Engineer: The target is a NIPSNAP family protein from Streptomyces syringium, possibly one domain of it: MITCVVEYTINPDRIEAFERFAERWMALVDTHGGEHHGYFLPSEGASDKALALFSFPSLAAYEEYRTLFGRHPDFVEADRIRDDSGCVLRYERTFMRPLLPRRR

The starting binder is a nanobody, numbered sequentially rather than by an antibody scheme: QVQLVESGGGLVQPGGSLRLSCAASGFTFNDYDMNWYRQVPGQGLEWVTSISDRGRIHYADSVKGRFTVSRDNPKSTVSLQMNSLKPEDTGVYYCMADSMTGHAGAHWGQGTQVTVSS

Modelled complex:
Amino acid sequence: MITCVVEYTINPDRIEAFERFAERWMALVDTHGGEHHGYFLPSEGASDKALALFSFPSLAAYEEYRTLFGRHPDFVEADRIRDDSGCVLRYERTFMRPLLPRRR
Amino acid sequence: QVQLVESGGGLVQPGGSLRLSCAASGFTFNDYDMNWYRQVPGQGLEWVTSISDRGRIHYADSVKGRFTVSRDNPKSTVSLQMNSLKPEDTGVYYCMADSMTGHAGAHWGQGTQVTVSS
Repeated sequence: MITCVVEYTINPDRIEAFERFAERWMALVDTHGGEHHGYFLPSEGASDKALALFSFPSLAAYEEYRTLFGRHPDFVEADRIRDDSGCVLRYERTFMRPLLPRRR
Repeated sequence: QVQLVESGGGLVQPGGSLRLSCAASGFTFNDYDMNWYRQVPGQGLEWVTSISDRGRIHYADSVKGRFTVSRDNPKSTVSLQMNSLKPEDTGVYYCMADSMTGHAGAHWGQGTQVTVSS
């Protein structure tokens, strides 16, 4: 299991577009072999930071999923929300090994 | 203005070798993961290998031990050494760049044909 952590610097004036972008990506991950853990939006403190977390069974599974980026129409359309609105100023992806609470 | 240009494809006999190269321009190469994918005839796009911005390498099981990926950041190139080639390695090989940081999505090259046939 590998977890991708995405740290966003967003344009706060375009938060509604960012929310639409996030909803599309949560669905895309869940329907294409991943498990999305959600987006975390500004509340108190910095107004321009957001976080998203999602997991895949392995890095190989994630790399197969990446074949859709820039090619599959639903992925292109989701990216167009970001690109047309300018809601994302910068992002960084980090891949981490999850250490999760034991389930009963 | 982003460009990825693959080269080095061709016709080779089973057991032979080829070295592919991908030249990048129009973006900060050092900040990108570089990836090789292939389009196999009659099949979809298949991941072959990745080399991260920090040099971490992963291979698909079907090519482990036969293929070696490398990057030359000063020259903005990624290379794929393919040894012990098999007919099932036949396909169009694509270079793909994906930023771990940035403003845009993935960039794809136009591909180079590799044909393994006796």

Where do they meet?

Analyst: The binder's framework residues Tyr37, Leu45, Trp47 and Trp108 cover the target's helix around Glu63 and Thr67 and the loop after it. Its CDR3 hydrogen-bonds along the target strand from Leu89 to Arg93, while its Asp33, Asn35 and Asp98 converge on the target's Arg66. All structures and outcomes here are computed, not measured.

Engineer: The first round puts threonine in place of Ser99, isoleucine in place of Thr101 and phenylalanine in place of Gly102. What happens?

Analyst: The variant ranks worse. In the starting design, these CDR3 residues follow the target strand, Ser99 and Gly102 making backbone hydrogen bonds to Arg93 and Tyr91, and Thr101 resting on Glu92. Added bulk may disturb that pairing, but no reliable pose emerges.

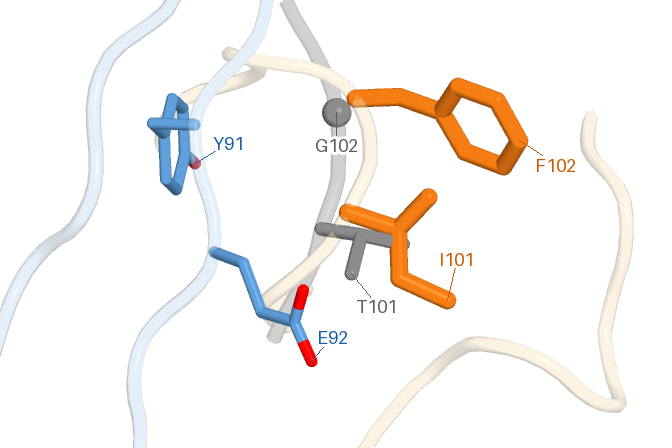
Isoleucine in place of Thr101 and phenylalanine in place of Gly102, overlaid on the earlier pose by target Tyr91 and Glu92, with old side chains gray, new ones orange and target residues blue. Throughout, dashed lines are the polar contacts of just the one model drawn; only those that persist from model to model count as bonds in the text.

Engineer: What about arginine in place of Ser50, valine in place of Ser99 and leucine in place of Ala104?

Analyst: Together they are predicted to impair binding. Ser50, in CDR2, grazes the target's Glu63 and Arg66, while the backbones of Ser99 and Ala104 bond to its Arg93 and Tyr91. All three replacements are larger, but the new pose is uncertain and none can be singled out.

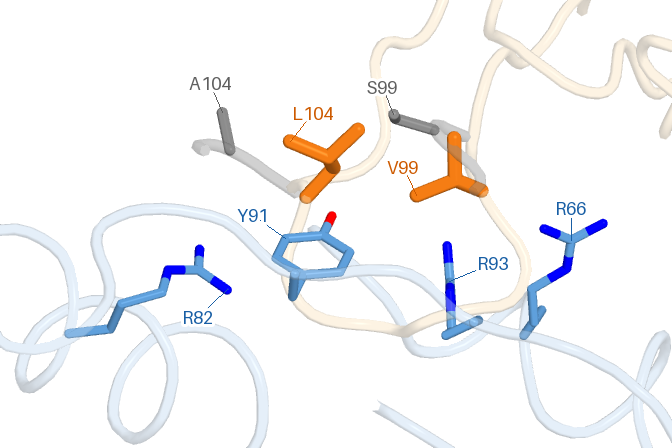
Leucine in place of Ala104 and valine in place of Ser99, overlaid on the earlier pose near target Arg66, Arg82, Tyr91 and Arg93.

Engineer: And proline in place of Ala106?

Analyst: It ranks about the same, so the starting design stays. Ala106, late in CDR3, lies against the target's Phe69. Proline restricts the backbone, but the modelled pose is too doubtful to show whether that contact survives.

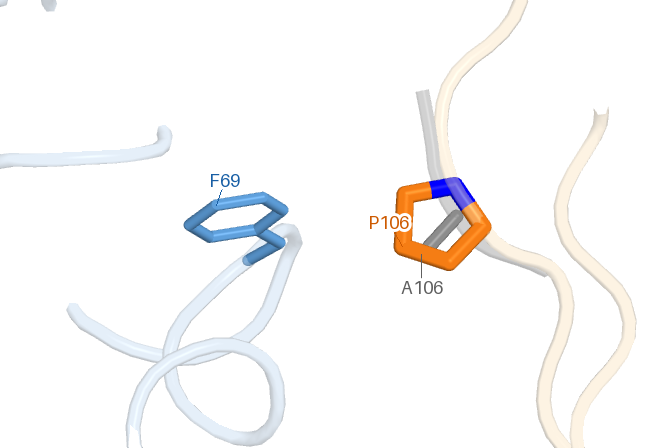
Proline in place of Ala106, near target Phe69.

Engineer: How does lysine in place of Ser50 fare alone?

Analyst: Predicted affinity decreases. Lysine could pair with the target's Glu63, but it would also bring a long, positive side chain near Arg66. Crowding or repulsion is only an inference, since the variant has no dependable placement.

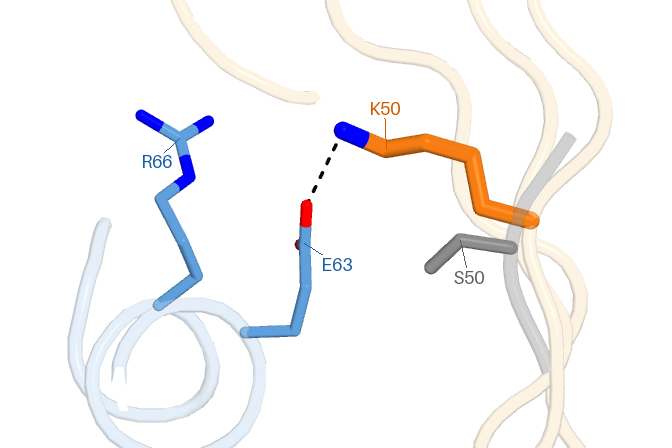
Lysine in place of Ser50, near target Glu63 and Arg66.

Engineer: Take tyrosine in place of Ser50, leucine in place of Gly102 and glycine in place of His103.

Analyst: That combination is computed to be unfavorable, with an unresolved pose. Gly102 and His103 originally bond to the target backbone at Tyr91 and Leu89. The mutations might unsettle those bonds or crowd position 50, and their effects cannot be separated.

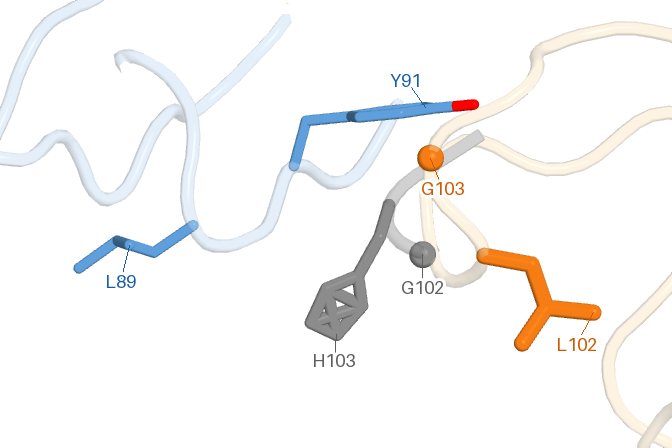
Glycine in place of His103 and leucine in place of Gly102, overlaid on the earlier pose by target Leu89 and Tyr91.

Engineer: What does tyrosine in place of His58 do?

Analyst: It is predicted to improve binding and becomes the running best. In CDR2, histidine touches the target's Leu59, whereas tyrosine reaches both Leu59 and Phe95, a hydrophobic patch that plausibly suits the larger ring. The binder's Trp47 also gains Leu59, and Asp53 forms a salt bridge with the target's Arg90, although Arg54 comes near that same positive charge.

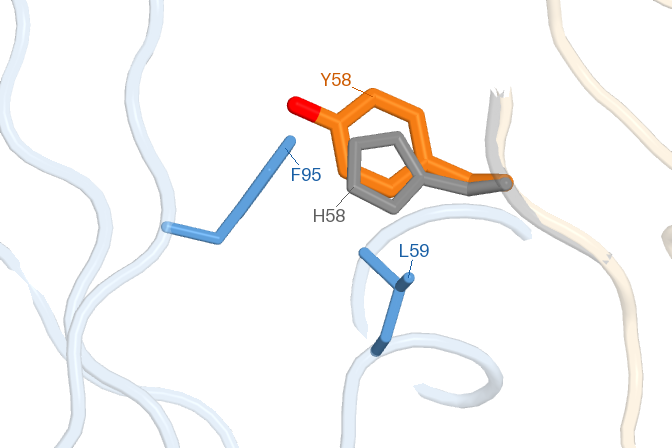
Tyrosine in place of His58, with the old binder overlaid on the new pose by target Leu59 and Phe95.

Engineer: Next come threonine in place of Arg56, glutamate in place of Asp98 and arginine in place of Gly105.

Analyst: Predicted affinity increases, and all three carry forward. The longer Glu98 keeps the salt bridges to the target's Arg66 and Arg93, adding contact with Phe69 and a hydrogen bond to Tyr91. Where Gly105 only brushes Arg82 and Asp83, arginine forms a salt bridge with Asp83. Position 56 makes no lasting contact either way, and the binder's Gly102 gains a backbone bond with Leu89. Better charge pairing is a likely reason, but no mutation is isolated.

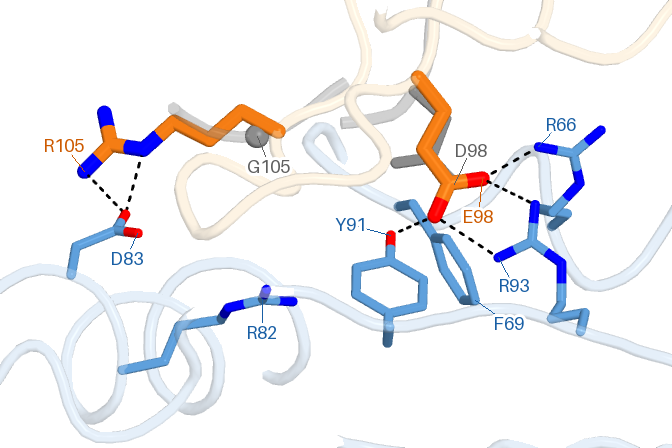
Glutamate in place of Asp98 and arginine in place of Gly105, near target Arg66, Phe69, Asp83, Tyr91 and Arg93.

Engineer: What about glutamate in place of Tyr58, leucine in place of Glu98 and threonine in place of Ser99?

Analyst: This ranks far worse than the running best. Leucine cannot make Glu98's salt bridges, and glutamate is a poor match for the target's Leu59 and Phe95. Threonine might also disturb Ser99's backbone bond, now to Tyr91. With no trustworthy pose, these remain inferences.

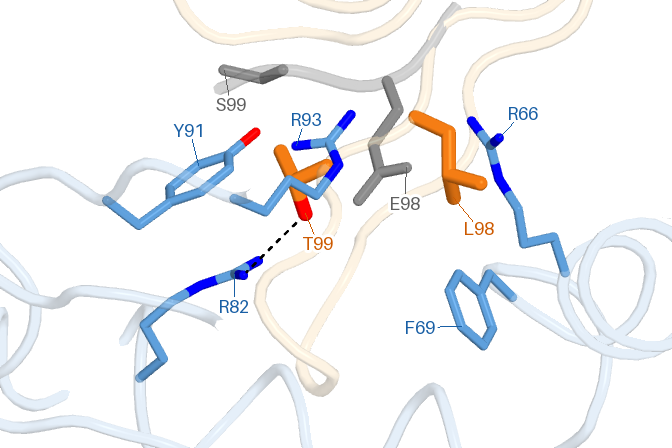
Leucine in place of Glu98 and threonine in place of Ser99, near target Arg66, Tyr91 and Arg93.

Engineer: And glycine in place of Ser50, methionine in place of Tyr58 and arginine in place of His103?

Analyst: They are expected to reduce affinity sharply. Ser50 and His103 make only glancing contacts, the latter now with the target's Asp83, so losing the ring against Leu59 and Phe95 is one suspect. The pose is uncertain, though, and any of the three could contribute.

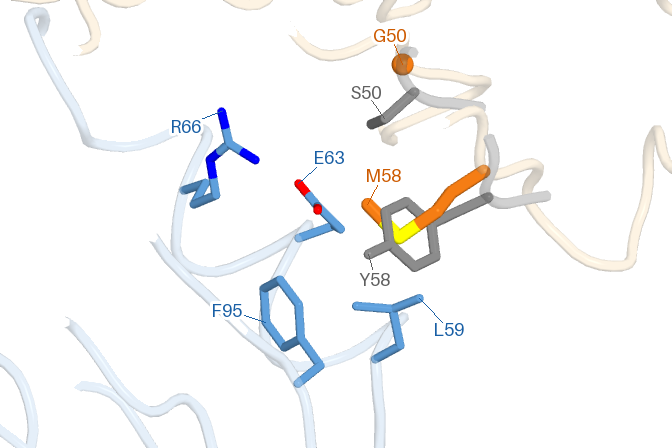
Methionine in place of Tyr58 and glycine in place of Ser50, near target Leu59, Glu63, Arg66 and Phe95.

Engineer: How does isoleucine in place of Thr101 do by itself?

Analyst: It ranks worse. Threonine skims the target's Arg82 and Leu89 through Tyr91, while isoleucine settles against Arg90 and the binder's His103 gains contact with Asp83. Those added contacts do not explain the decline.

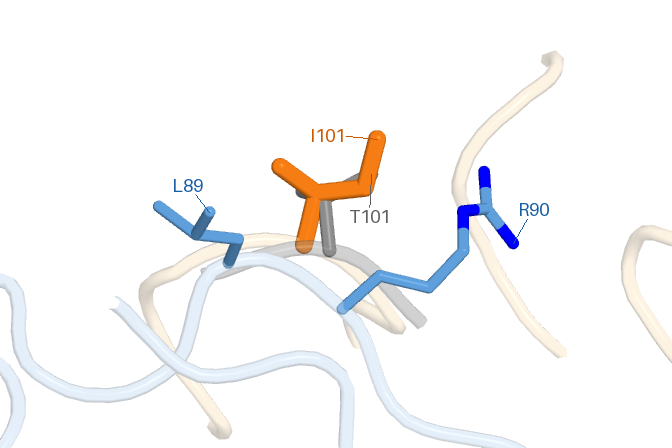
Isoleucine in place of Thr101, near target Leu89 and Arg90.

Engineer: What follows from glycine in place of Phe29?

Analyst: This mutation is computed to be favorable and joins the running best. Neither residue at this CDR1 position holds a target contact. Nearby, however, Asp31 gains a salt bridge with the target's Arg90, and Asp33 regains one with Arg66. His103 meets Asp83, while Glu98 leaves Phe69. Glycine may let CDR1 shift its acidic side chains toward the arginines.

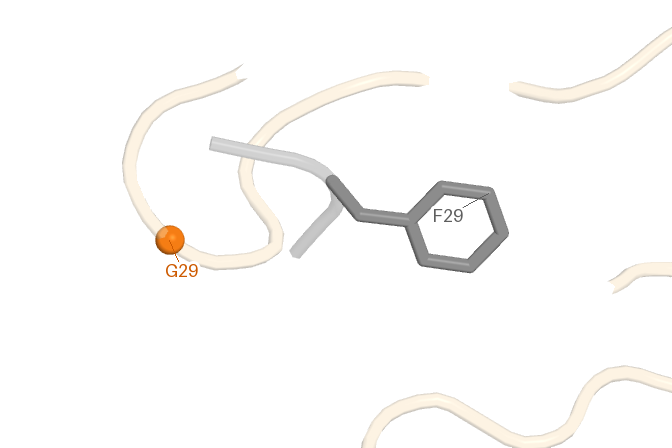
Glycine in place of Phe29, with the old binder overlaid on the new pose and no target residue close enough to draw.

Engineer: And aspartate in place of Asn35?

Analyst: It is predicted to impair binding. This CDR1 residue's hydrogen bond to the target's Arg66 becomes a salt bridge, but the new charge sits near the target's Glu63, and the binder's Asp33 loses its own bridge to Arg66. The trade seems to gain nothing, even with Thr101 now touching Arg90.

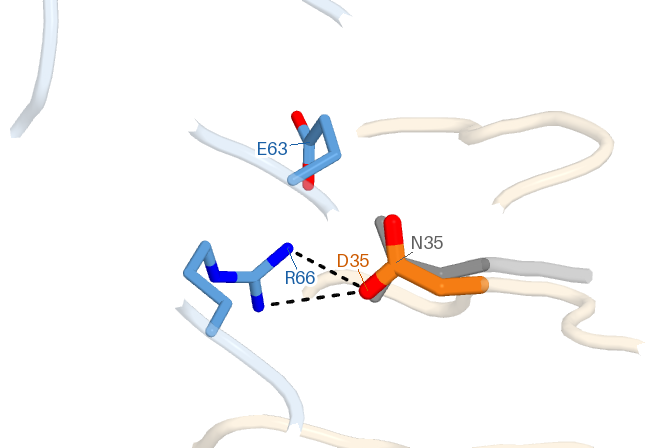
Aspartate in place of Asn35, near target Glu63 and Arg66.

Engineer: What about glycine in place of Ala106?

Analyst: It is expected to enhance affinity, so it carries forward. Alanine's contact with the target's Phe69 fades to a light touch on Phe69 and Gly70, and the binder's Gly102 loses its backbone bond with Leu89. These losses leave the gain unexplained, though extra freedom in CDR3 might help.

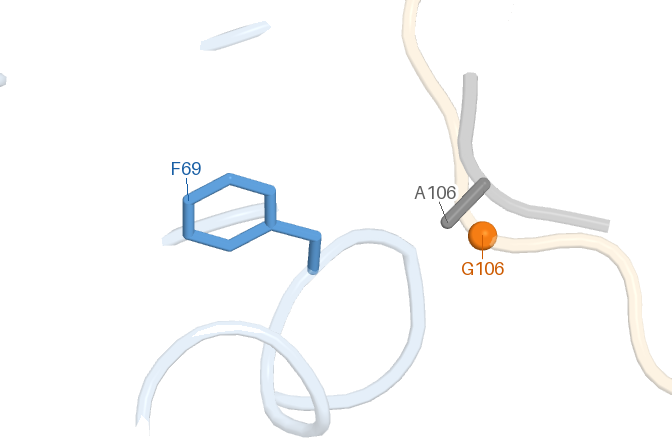
Glycine in place of Ala106, near target Phe69.

Engineer: How does tryptophan in place of Tyr58 fare?

Analyst: Predicted affinity decreases steeply, and the pose becomes unreliable. Tyrosine already spans the target's Leu59 and Phe95. Since it outranks both histidine and tryptophan, that patch probably needs a particular ring size and shape.

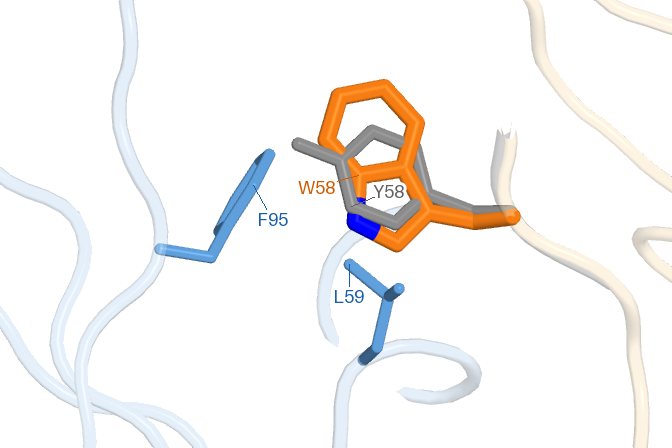
Tryptophan in place of Tyr58, overlaid on the earlier pose by target Leu59 and Phe95.

Engineer: And lysine in place of Gly102?

Analyst: It ranks far worse. Gly102's backbone now bonds to the target's Arg82. Lysine could crowd that spot, repel the arginine or disfavor a bend that glycine permits, but no clear pose distinguishes these possibilities.

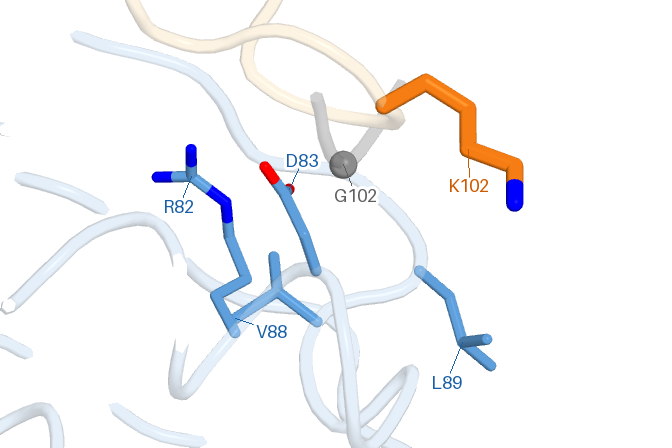
Lysine in place of Gly102, near target Arg82, Asp83, Val88 and Leu89.

Engineer: What does aspartate in place of Asn35 do now that position 106 is glycine?

Analyst: Predicted affinity is essentially unchanged, and the mutation is not kept. Aspartate again bridges to the target's Arg66 beside Glu63, while Asp33 loses its bridge. This time the binder's Arg105 trades Asp83 for Asp79 and Phe69, approaching Arg93, and Ala104 leaves Tyr91. That rearrangement may offset the earlier penalty.

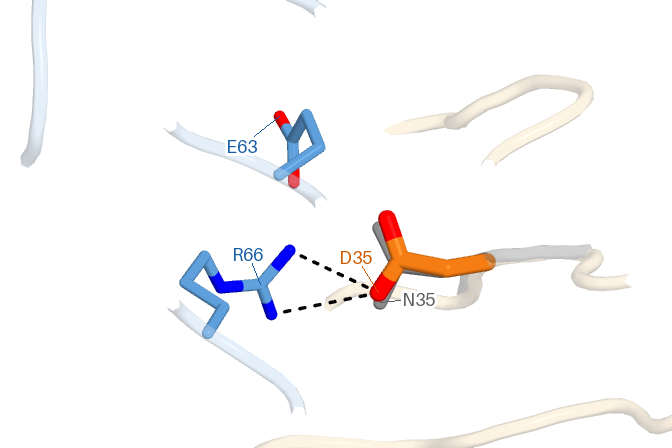
Aspartate in place of Asn35, beside target Glu63 and Arg66.

Engineer: Which design is best overall?

Analyst: The one carrying Gly29, Thr56, Tyr58, Glu98, Arg105 and Gly106. It ranks far better than the start and has a confidently predicted interface: QVQLVESGGGLVQPGGSLRLSCAASGFTGNDYDMNWYRQVPGQGLEWVTSISDRGTIYYADSVKGRFTVSRDNPKSTVSLQMNSLKPEDTGVYYCMAESMTGHARGHWGQGTQVTVSS

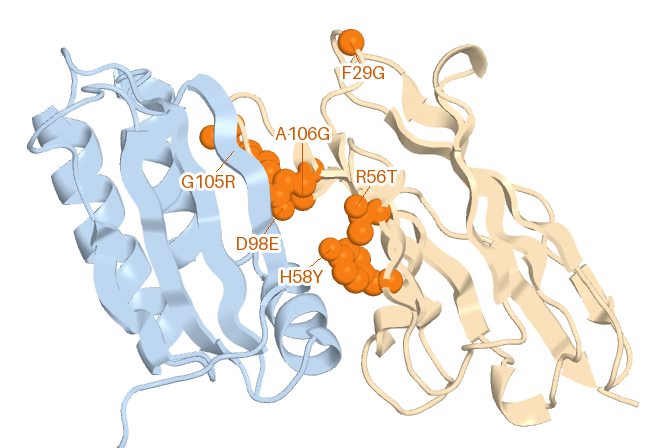
The whole final complex, with the target pale blue, the binder pale orange and side chains that differ from the start as orange spheres.

Engineer: So what does this target want from a binder?

Analyst: The predictions favor acidic side chains facing its arginines: Asp31 and Asp53 at Arg90, and Asp33 and Glu98 at Arg66 and Arg93. The binder's Arg105 complements the target's Asp83. Tyrosine at 58 suits Leu59 and Phe95, while framework Tyr37, Leu45, Trp47 and Trp108 cover the helix. CDR3 bonds through its backbone to Tyr91 and Arg82, and glycine is favored at 102, at 106 and, indirectly, at CDR1 position 29.

They argue against lysine at 50 or 102, isoleucine at 101 and tryptophan at 58. Neutral Asn35 suffices at the target's Arg66, where another acid, so close to Glu63, brings no predicted gain.